# Designing a minibinder against a tick transposon protein

The target is a transposon protein from hard ticks (Ixodidae), and the sequence used here may be a single domain of it.

Target sequence: MKKTLNLPFLTTRRLISRLCLFHKIFYDNETLKQSLFIPPAYISTRLDHHLKIGVPCSNTNLYFGSFLQKTSVDWNSLPAGIVSTKELEKFKSALANHFY

The binder is a helical miniprotein of 94 residues.

Starting sequence: SRRRYLRIMREAVEDVLKQLLGIEDEEEIEEAVEETMEEVEKVLEEVDPGLSEEETYEKLIERAAKELAKIYPNEFSEDDPDLHGYLNMFVLMQ

Computed backbone of the complex, before any changes:
């Protein structure tokens, strides 16, 4: 069945949803965090927050590798106060205030 | 197991609808999940039993993304990297 949705801000909703997935992994799934996220090659004390992540390049799934790289850039660009928010619902609200 | 594959895929599809698309109508969500899972179940019945769990999920995810793009063609394409990436990540978290 084909449906048409009236969803304003779809790009922003997608961004927030991707970042919420990273948040769940970062704070609540240590095994997957260690598997997917590596230490970044460099952290600038001036330009970067302390929770910056690196993401290894993958040749086996272009969609998944692209998703990881794209979302890592977005995560690393968040203000420190937002990214350090441990409660998922508060994090999601902070993202909404930041991006909408 | 077949039961676990279907449960995880149903949850993944439901999460896409709720989070990625922001759908709040539970009846719309349930209808779209049922339509998508009907096709995912067909693929699961046809997959080579020699495939790894990872390879099996790749086929299920590919079909789920294809069906979601048919239901919501203005929001997703069949090869949408956000859709495929989200489904893959959700499955890995399980």
């Amino acid at each position: 069945m084909k449906k048409t949705l009236n969803l304003p801000f779809l790009t922003t909703r997608r961004l927030i949803s991707r970042l919420c997935l990273f948040h769940k992994i970062f704070y609540d799934n240590e095994t997957l965090k260690q598997s997917l996220f590596i230490p970044p090659a460099y952290i600038s004390t001036r330009l970067d927050h302390h929770l910056k992540i690196g993401v290894p390049c993958s040749n086996t799934n272009l969609y998944f590798g692209s998703f990881l790289q794209k979302t890592s850039v977005d995560w690393n660009s968040l203000p420190a106060g937002i990214v350090s928010t441990k409660e998922l619902e508060k994090f999601k609200s902070a993202l909404a205030n930041h991006f909408y | 197991s077949r039961r676990r594959y279907l449960r995880i895929m149903r949850e993944a599809v439901e999460d896409v609808l709720k989070q990625l698309l922001g759908i709040e109508d539970e009846e719309e969500i349930e209808e779209a999940v049922e339509e998508t899972m009907e096709e995912v179940e067909k693929v699961l019945e046809e997959v080579d039993p020699g495939l790894s769990e990872e390879e099996t999920y790749e086929k299920l995810i590919e079909r789920a993304a294809k069906e979601l793009a048919k239901i919501y063609p203005n929001e997703f394409s069949e090869d949408d990297p956000d859709l495929h990436g989200y489904l893959n990540m959700f499955v890995l978290m399980q």

The site includes the target's extended N-terminal segment (Met1 to Leu7), a basic patch (Arg14, Arg18, Lys70) and a hydrophobic surface between helices (Leu21, Phe22, Ile25, Leu32, Phe64, Phe67). Every structure here is computed, and each statement about binding comes from evaluating those models, not from measurement.

## Helix 4 and the hydrophobic surface

The first design carries G85W, which is predicted to weaken binding. The binder's Gly85 only grazes target Phe64 and Phe67, whereas tryptophan lies against both, along with Arg18 and Leu21. Meanwhile, binder Asp79 loses target Tyr63, Tyr86 loses Ser17, and Glu75 loses Leu10. The bulky ring probably makes its contacts at the expense of the surrounding fit.

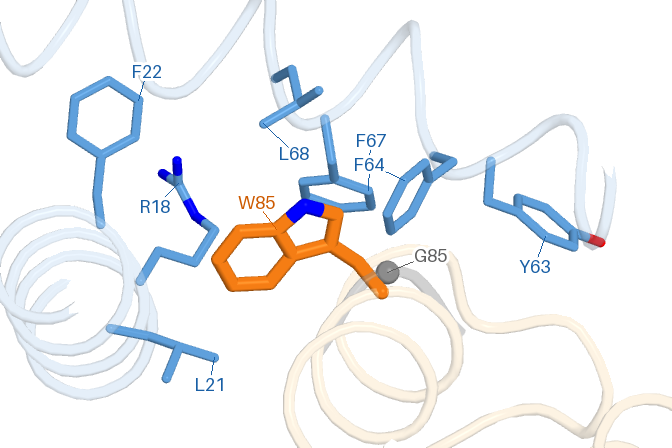
G85W near target Arg18, Leu21, Phe64 and Phe67, with the old side chain in gray, the new one in orange and target residues in blue. Throughout, dashed lines are the polar contacts of just the one model drawn; the text follows the consensus of the predictions, so the two can differ.

With D80N, P81V and M89E together, predicted binding is greatly reduced, and the complex can no longer be modelled reliably. Binder Asp80 had a salt bridge to target Arg14, Pro81 skimmed Tyr63 and Phe67, and Met89 nestled among Leu21, Phe22, Ile25, Phe64, Phe67 and Leu68. Burying a carboxylate there and removing a charge pair are both plausible costs, but this design cannot separate them.

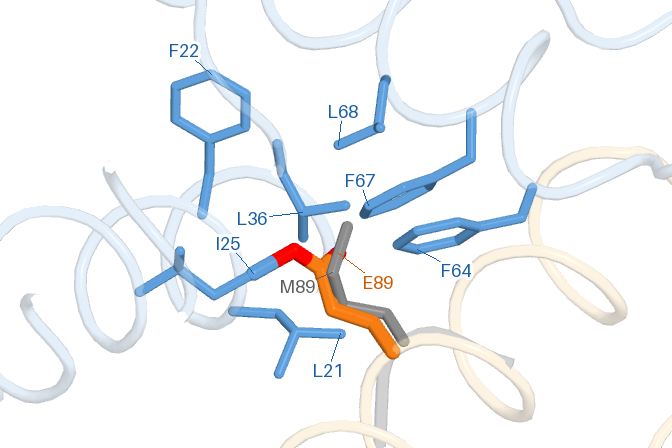
M89E beside target Leu21, Phe22, Ile25, Phe64 and Phe67.

## Helix 1 and the approach to helix 4

L20M is predicted to strengthen binding and enters the working design. Both side chains rest against target Arg14. With methionine, binder Asp82 gains close contact with Arg14 and Arg18, although Phe76 leaves Arg14 and Gln19 loses its backbone hydrogen bond to Ser17. An unbranched, flexible side chain may fit the arginine's aliphatic stem better.

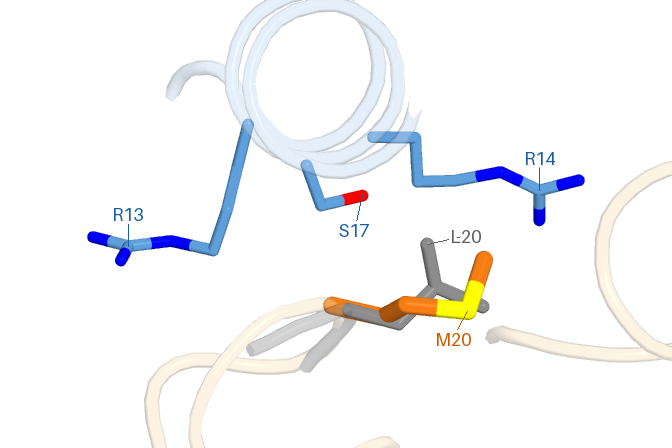
L20M with target Arg13, Arg14 and Ser17.

Pairing L21Q with P81A reduces predicted binding. Binder position 21 trades a hydrophobic contact with target Leu5 for a backbone hydrogen bond to Arg13, and Ala81 retains little of proline's contact with Tyr63. Binder Ile23 also loses Leu5, while Glu31 and Ile71 lose their polar bonds to Lys3. This suggests a looser hold on the target's N-terminal segment, though neither edit is tested alone.

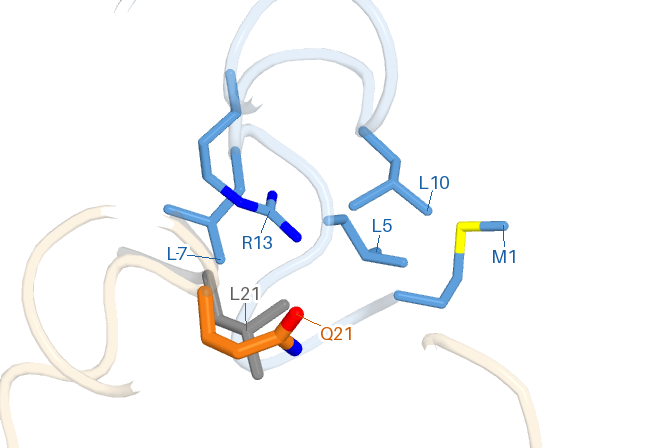
L21Q near target Leu5, Leu7 and Arg13.

D79E and G85I together are also predicted to weaken binding. Glu79 gives up the aspartate's contact with target Tyr63. Ile85 reaches Phe67, but binder Asp82 loses its salt bridge to Arg18 and Asn88 moves from Phe64 to Tyr63. As with tryptophan, added bulk at position 85 may displace helix 4, although D79E could contribute.

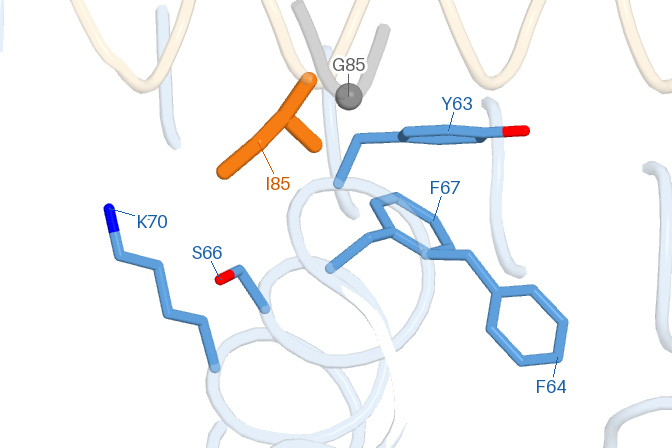
G85I beside target Tyr63, Phe64 and Phe67.

## Across the interface, from Met1 to Lys92

Predicted binding is essentially unchanged by the combination of Q19E, E31K and L92Q. Binder position 19 turns its hydrogen bond with target Lys92 into a salt bridge, and Gln92 keeps the leucine's contacts with Leu32 and Phe64. Lys31 loses the salt bridge to target Lys3, from which binder Ile71 and Tyr72 also separate. Gains and losses may cancel, and none of these edits is kept.

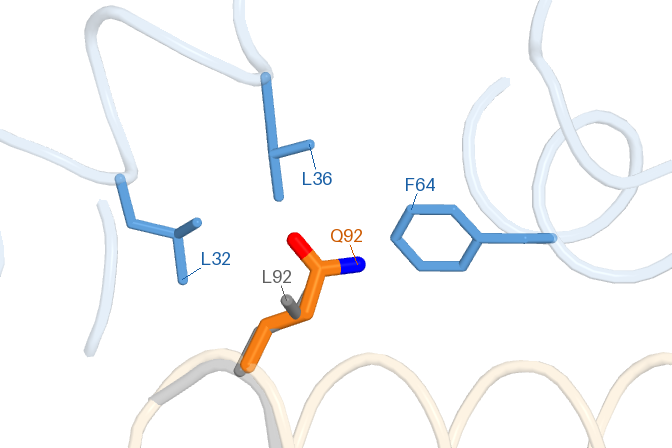
L92Q with target Leu32, Leu36 and Phe64.

N74F makes no appreciable difference to predicted binding and is set aside. The binder's loop asparagine only brushes target Thr4, and the phenylalanine finds no consistent partner.

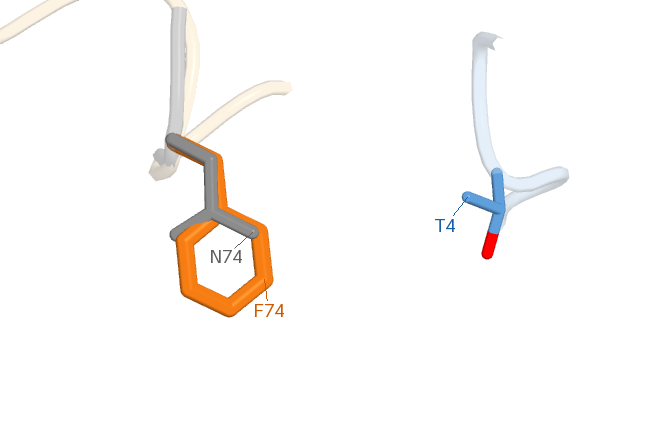
N74F near target Thr4.

E35H with M89L improves predicted binding, and both join the working design. His35 in helix 2 lies against target Met1, which the glutamate scarcely reached. Leu89 keeps the methionine's hydrophobic partners except Leu68, and binder Glu28 loses contact with Lys3. The gain could come from covering Met1, from a less flexible side chain in the hydrophobic pocket, or from both.

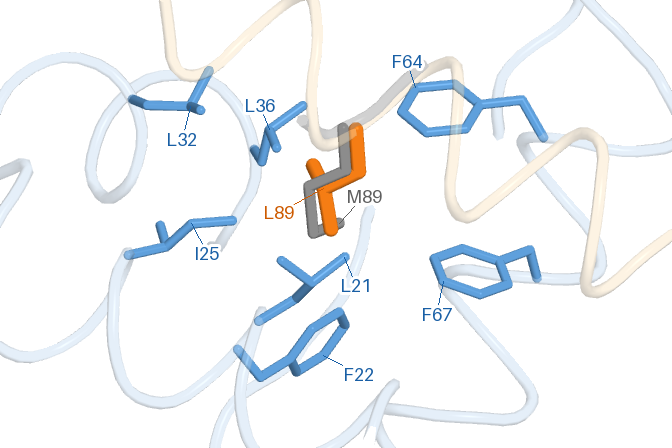
M89L among target Leu21, Phe22, Ile25, Phe64 and Phe67.

V43A and E58H leave predicted binding about the same and are not retained. Binder position 43 stays clear of the target with either residue. Glu58 has no regular partner at this stage, and histidine merely grazes target Asn61.

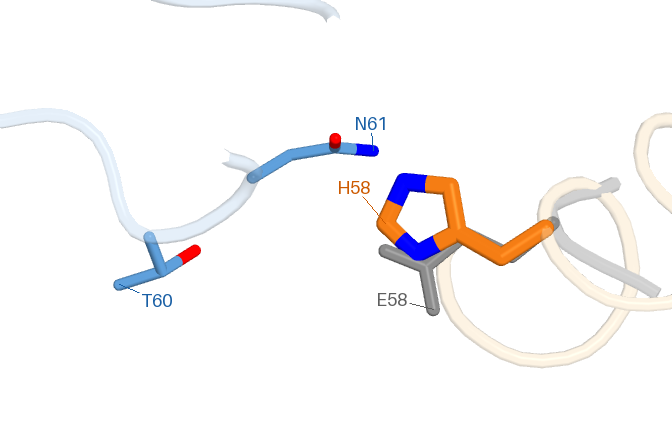
E58H near target Thr60 and Asn61.

On its own, E31K is predicted to weaken binding. Binder Glu31 touches target Met1 and pairs with Lys3, and lysine does neither. Binder His35 also loses Met1, Leu21 loses Leu7, and Ile23 loses Leu5. Like charges probably push the N-terminal segment away. The earlier neutral result with E31K may reflect compensation by the accompanying edits or the different working design.

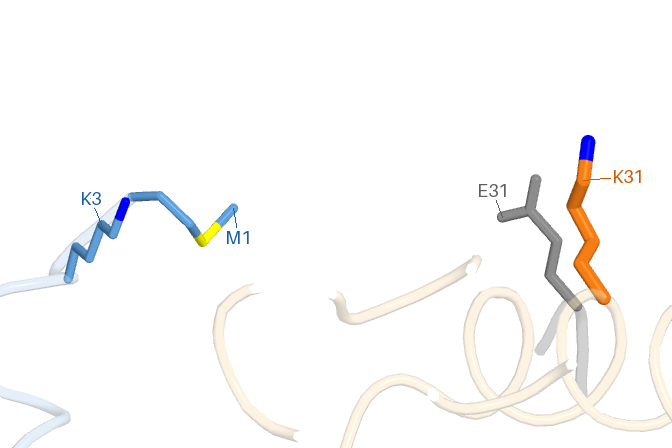
E31K with target Met1 and Lys3.

Combining L21F, D80E and G85F sharply reduces predicted binding. Phe21 gives up the leucine's contact with target Leu7, Glu80 fails to keep the salt bridge to Arg14, and Phe85 presses against Tyr63 and Phe67. The whole binder shifts, with Met20 moving from target Arg14 to Ser17 and Gln19 leaving Lys92. Crowding at position 85 would fit the earlier designs, but any of the edits could be responsible.

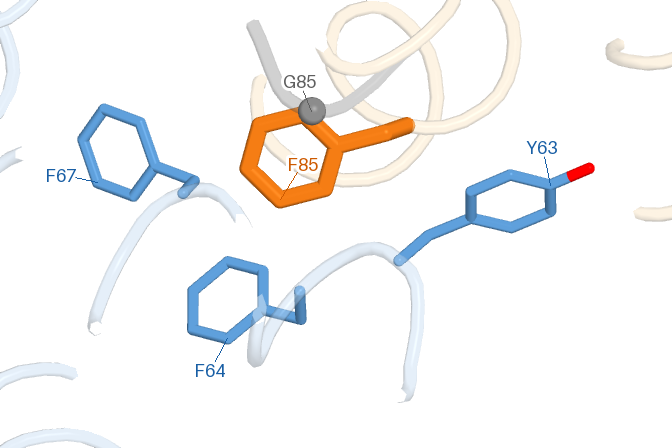
G85F beside target Tyr63, Phe64 and Phe67.

## Around target Thr60 to Phe64

E58R has little effect on predicted binding and is not kept. Neither side chain engages the target consistently in this comparison, which probably explains why reversing the charge is tolerated.

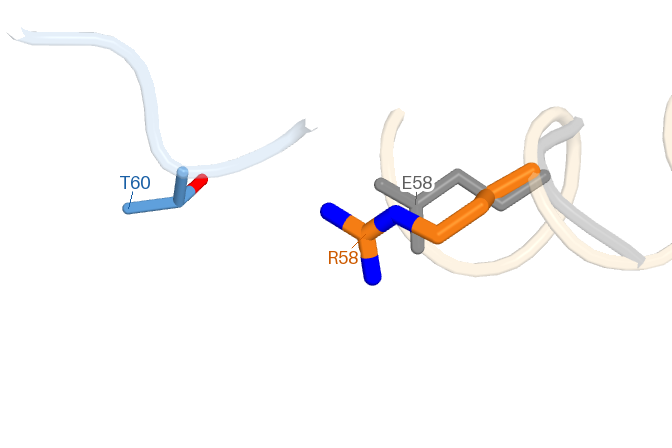
E58R near target Thr60.

Together, Q19E, H84K and N88H are predicted to strengthen binding, and all become part of the working design. Glu19 again forms a salt bridge with target Lys92, and Lys84 preserves the histidine's contact with Tyr63. His88 keeps the asparagine's contact with Phe64 while also lying against Tyr63 and hydrogen bonding to it. Binder Tyr86 gains Phe67. A polar ring seems suited to this aromatic edge, although the credit belongs to the edits as a group.

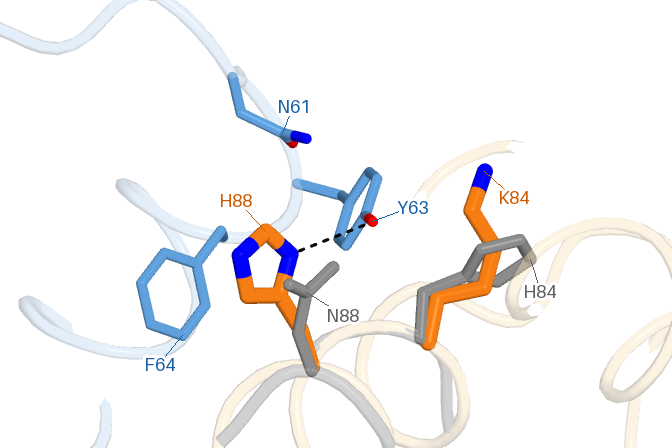
N88H and H84K with target Asn61, Tyr63 and Phe64.

## The N-terminal segment, Leu32 and Arg14

Predicted binding falls steeply with D15Y, I71D and L83Y. Tyr15 makes new contacts with target Leu21 and Lys24, while Tyr83 loses the leucine's faint contact with Arg14. Asp71 keeps the backbone hydrogen bond to target Lys3 but loses the isoleucine's packing against Met1 and Lys3. That lost nonpolar cover is one possible cause, and the new tyrosines may also disturb the fit.

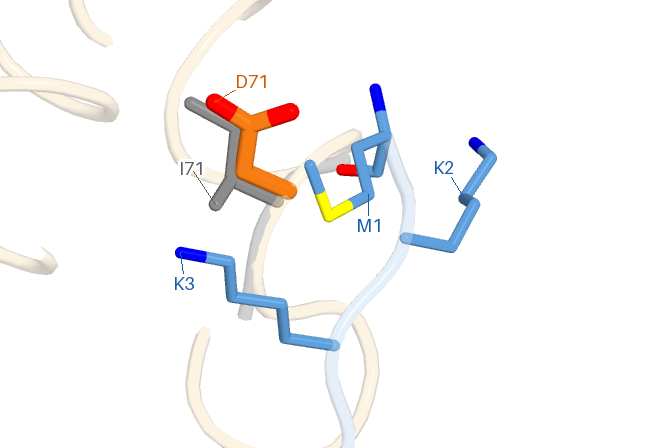
I71D beside target Met1, Lys2 and Lys3.

L89M with L92F is predicted to weaken binding greatly. Both positions keep their target partners, Phe92 still meeting Leu32 and Phe64, while binder Met93 loses Leu32 and Phe76 gains Arg14. These small differences do not explain so large a drop. Methionine was accommodated at position 89 earlier, so crowding by Phe92 is a reasonable but unproven suspect.

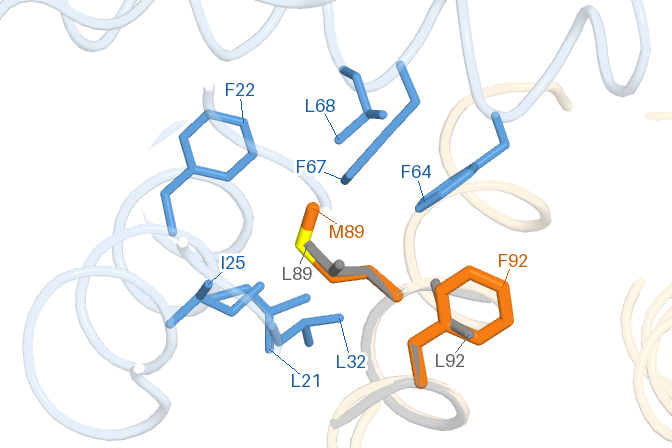
L89M and L92F among target Leu21, Ile25, Leu32, Phe64 and Phe67.

M20A alone causes a large reduction in predicted binding. Alanine cannot reach target Arg14 and only skims Ser17. Binder Phe76 and Tyr86 make new contacts with Arg14, but Glu19 loses its salt bridge to Lys92, His88 its packing against Tyr63, and Met93 its contact with Ile25. Since methionine outperforms both leucine and alanine, a long, flexible side chain here probably helps seat the whole binder.

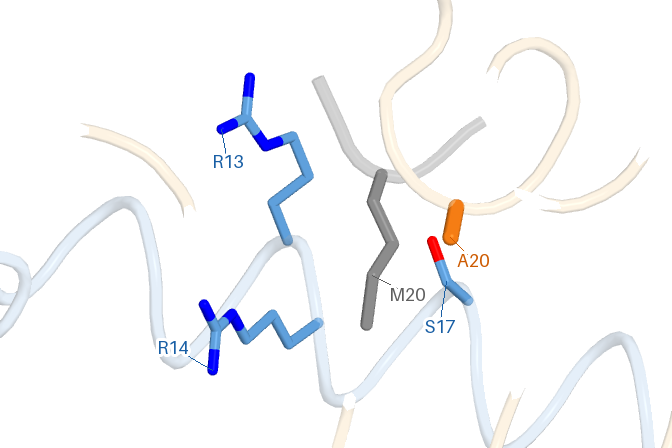
M20A with target Arg13, Arg14 and Ser17.

## What the target wants from a binder

The best design overall carries Q19E, L20M, E35H, H84K, N88H and M89L. Its interface is modelled with confidence, and its predicted binding is far better than that of the starting design.

Final sequence: SRRRYLRIMREAVEDVLKEMLGIEDEEEIEEAVEHTMEEVEKVLEEVDPGLSEEETYEKLIERAAKELAKIYPNEFSEDDPDLKGYLHLFVLMQ

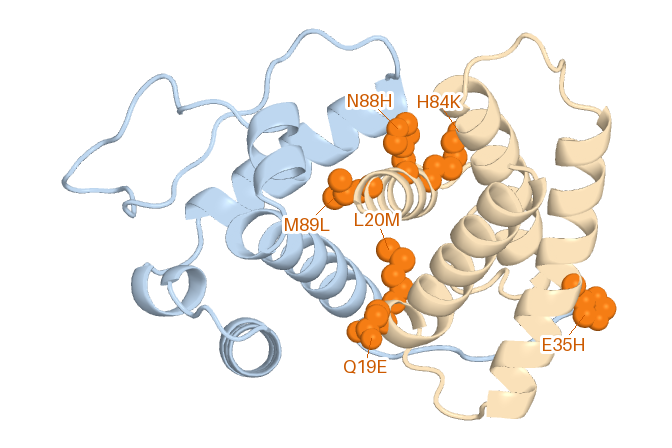
The final complex, with the target in pale blue, the binder in pale orange and side chains that differ from the start as orange spheres.

The predictions favor aliphatic side chains on the target's hydrophobic surface, supplied by binder Leu89, Leu92 and Met93, with Tyr86 alongside and His88 at Tyr63. They favor methionine at position 20 against target Arg14, and acids facing the target's basic residues: Asp80 and Asp82 at the basic patch, Glu31 at Lys3 and Glu19 at Lys92. Binder Leu21, Ile23, His35, Ile71, Tyr72 and Glu75 hold the N-terminal segment through packing and backbone hydrogen bonds. Positions 43, 58 and 74 appear tolerant of the edits tried.

Single edits argue against shortening position 20 to alanine, placing lysine at 31 or replacing Gly85 with tryptophan, and other bulky residues at 85 also appear only in poorer designs. Combined edits suggest, less firmly, avoiding acids at 71 or 89, phenylalanine at 92, and replacements for Leu21 or Asp80. A new local contact is no guarantee of better predicted binding when the rest of the interface loosens.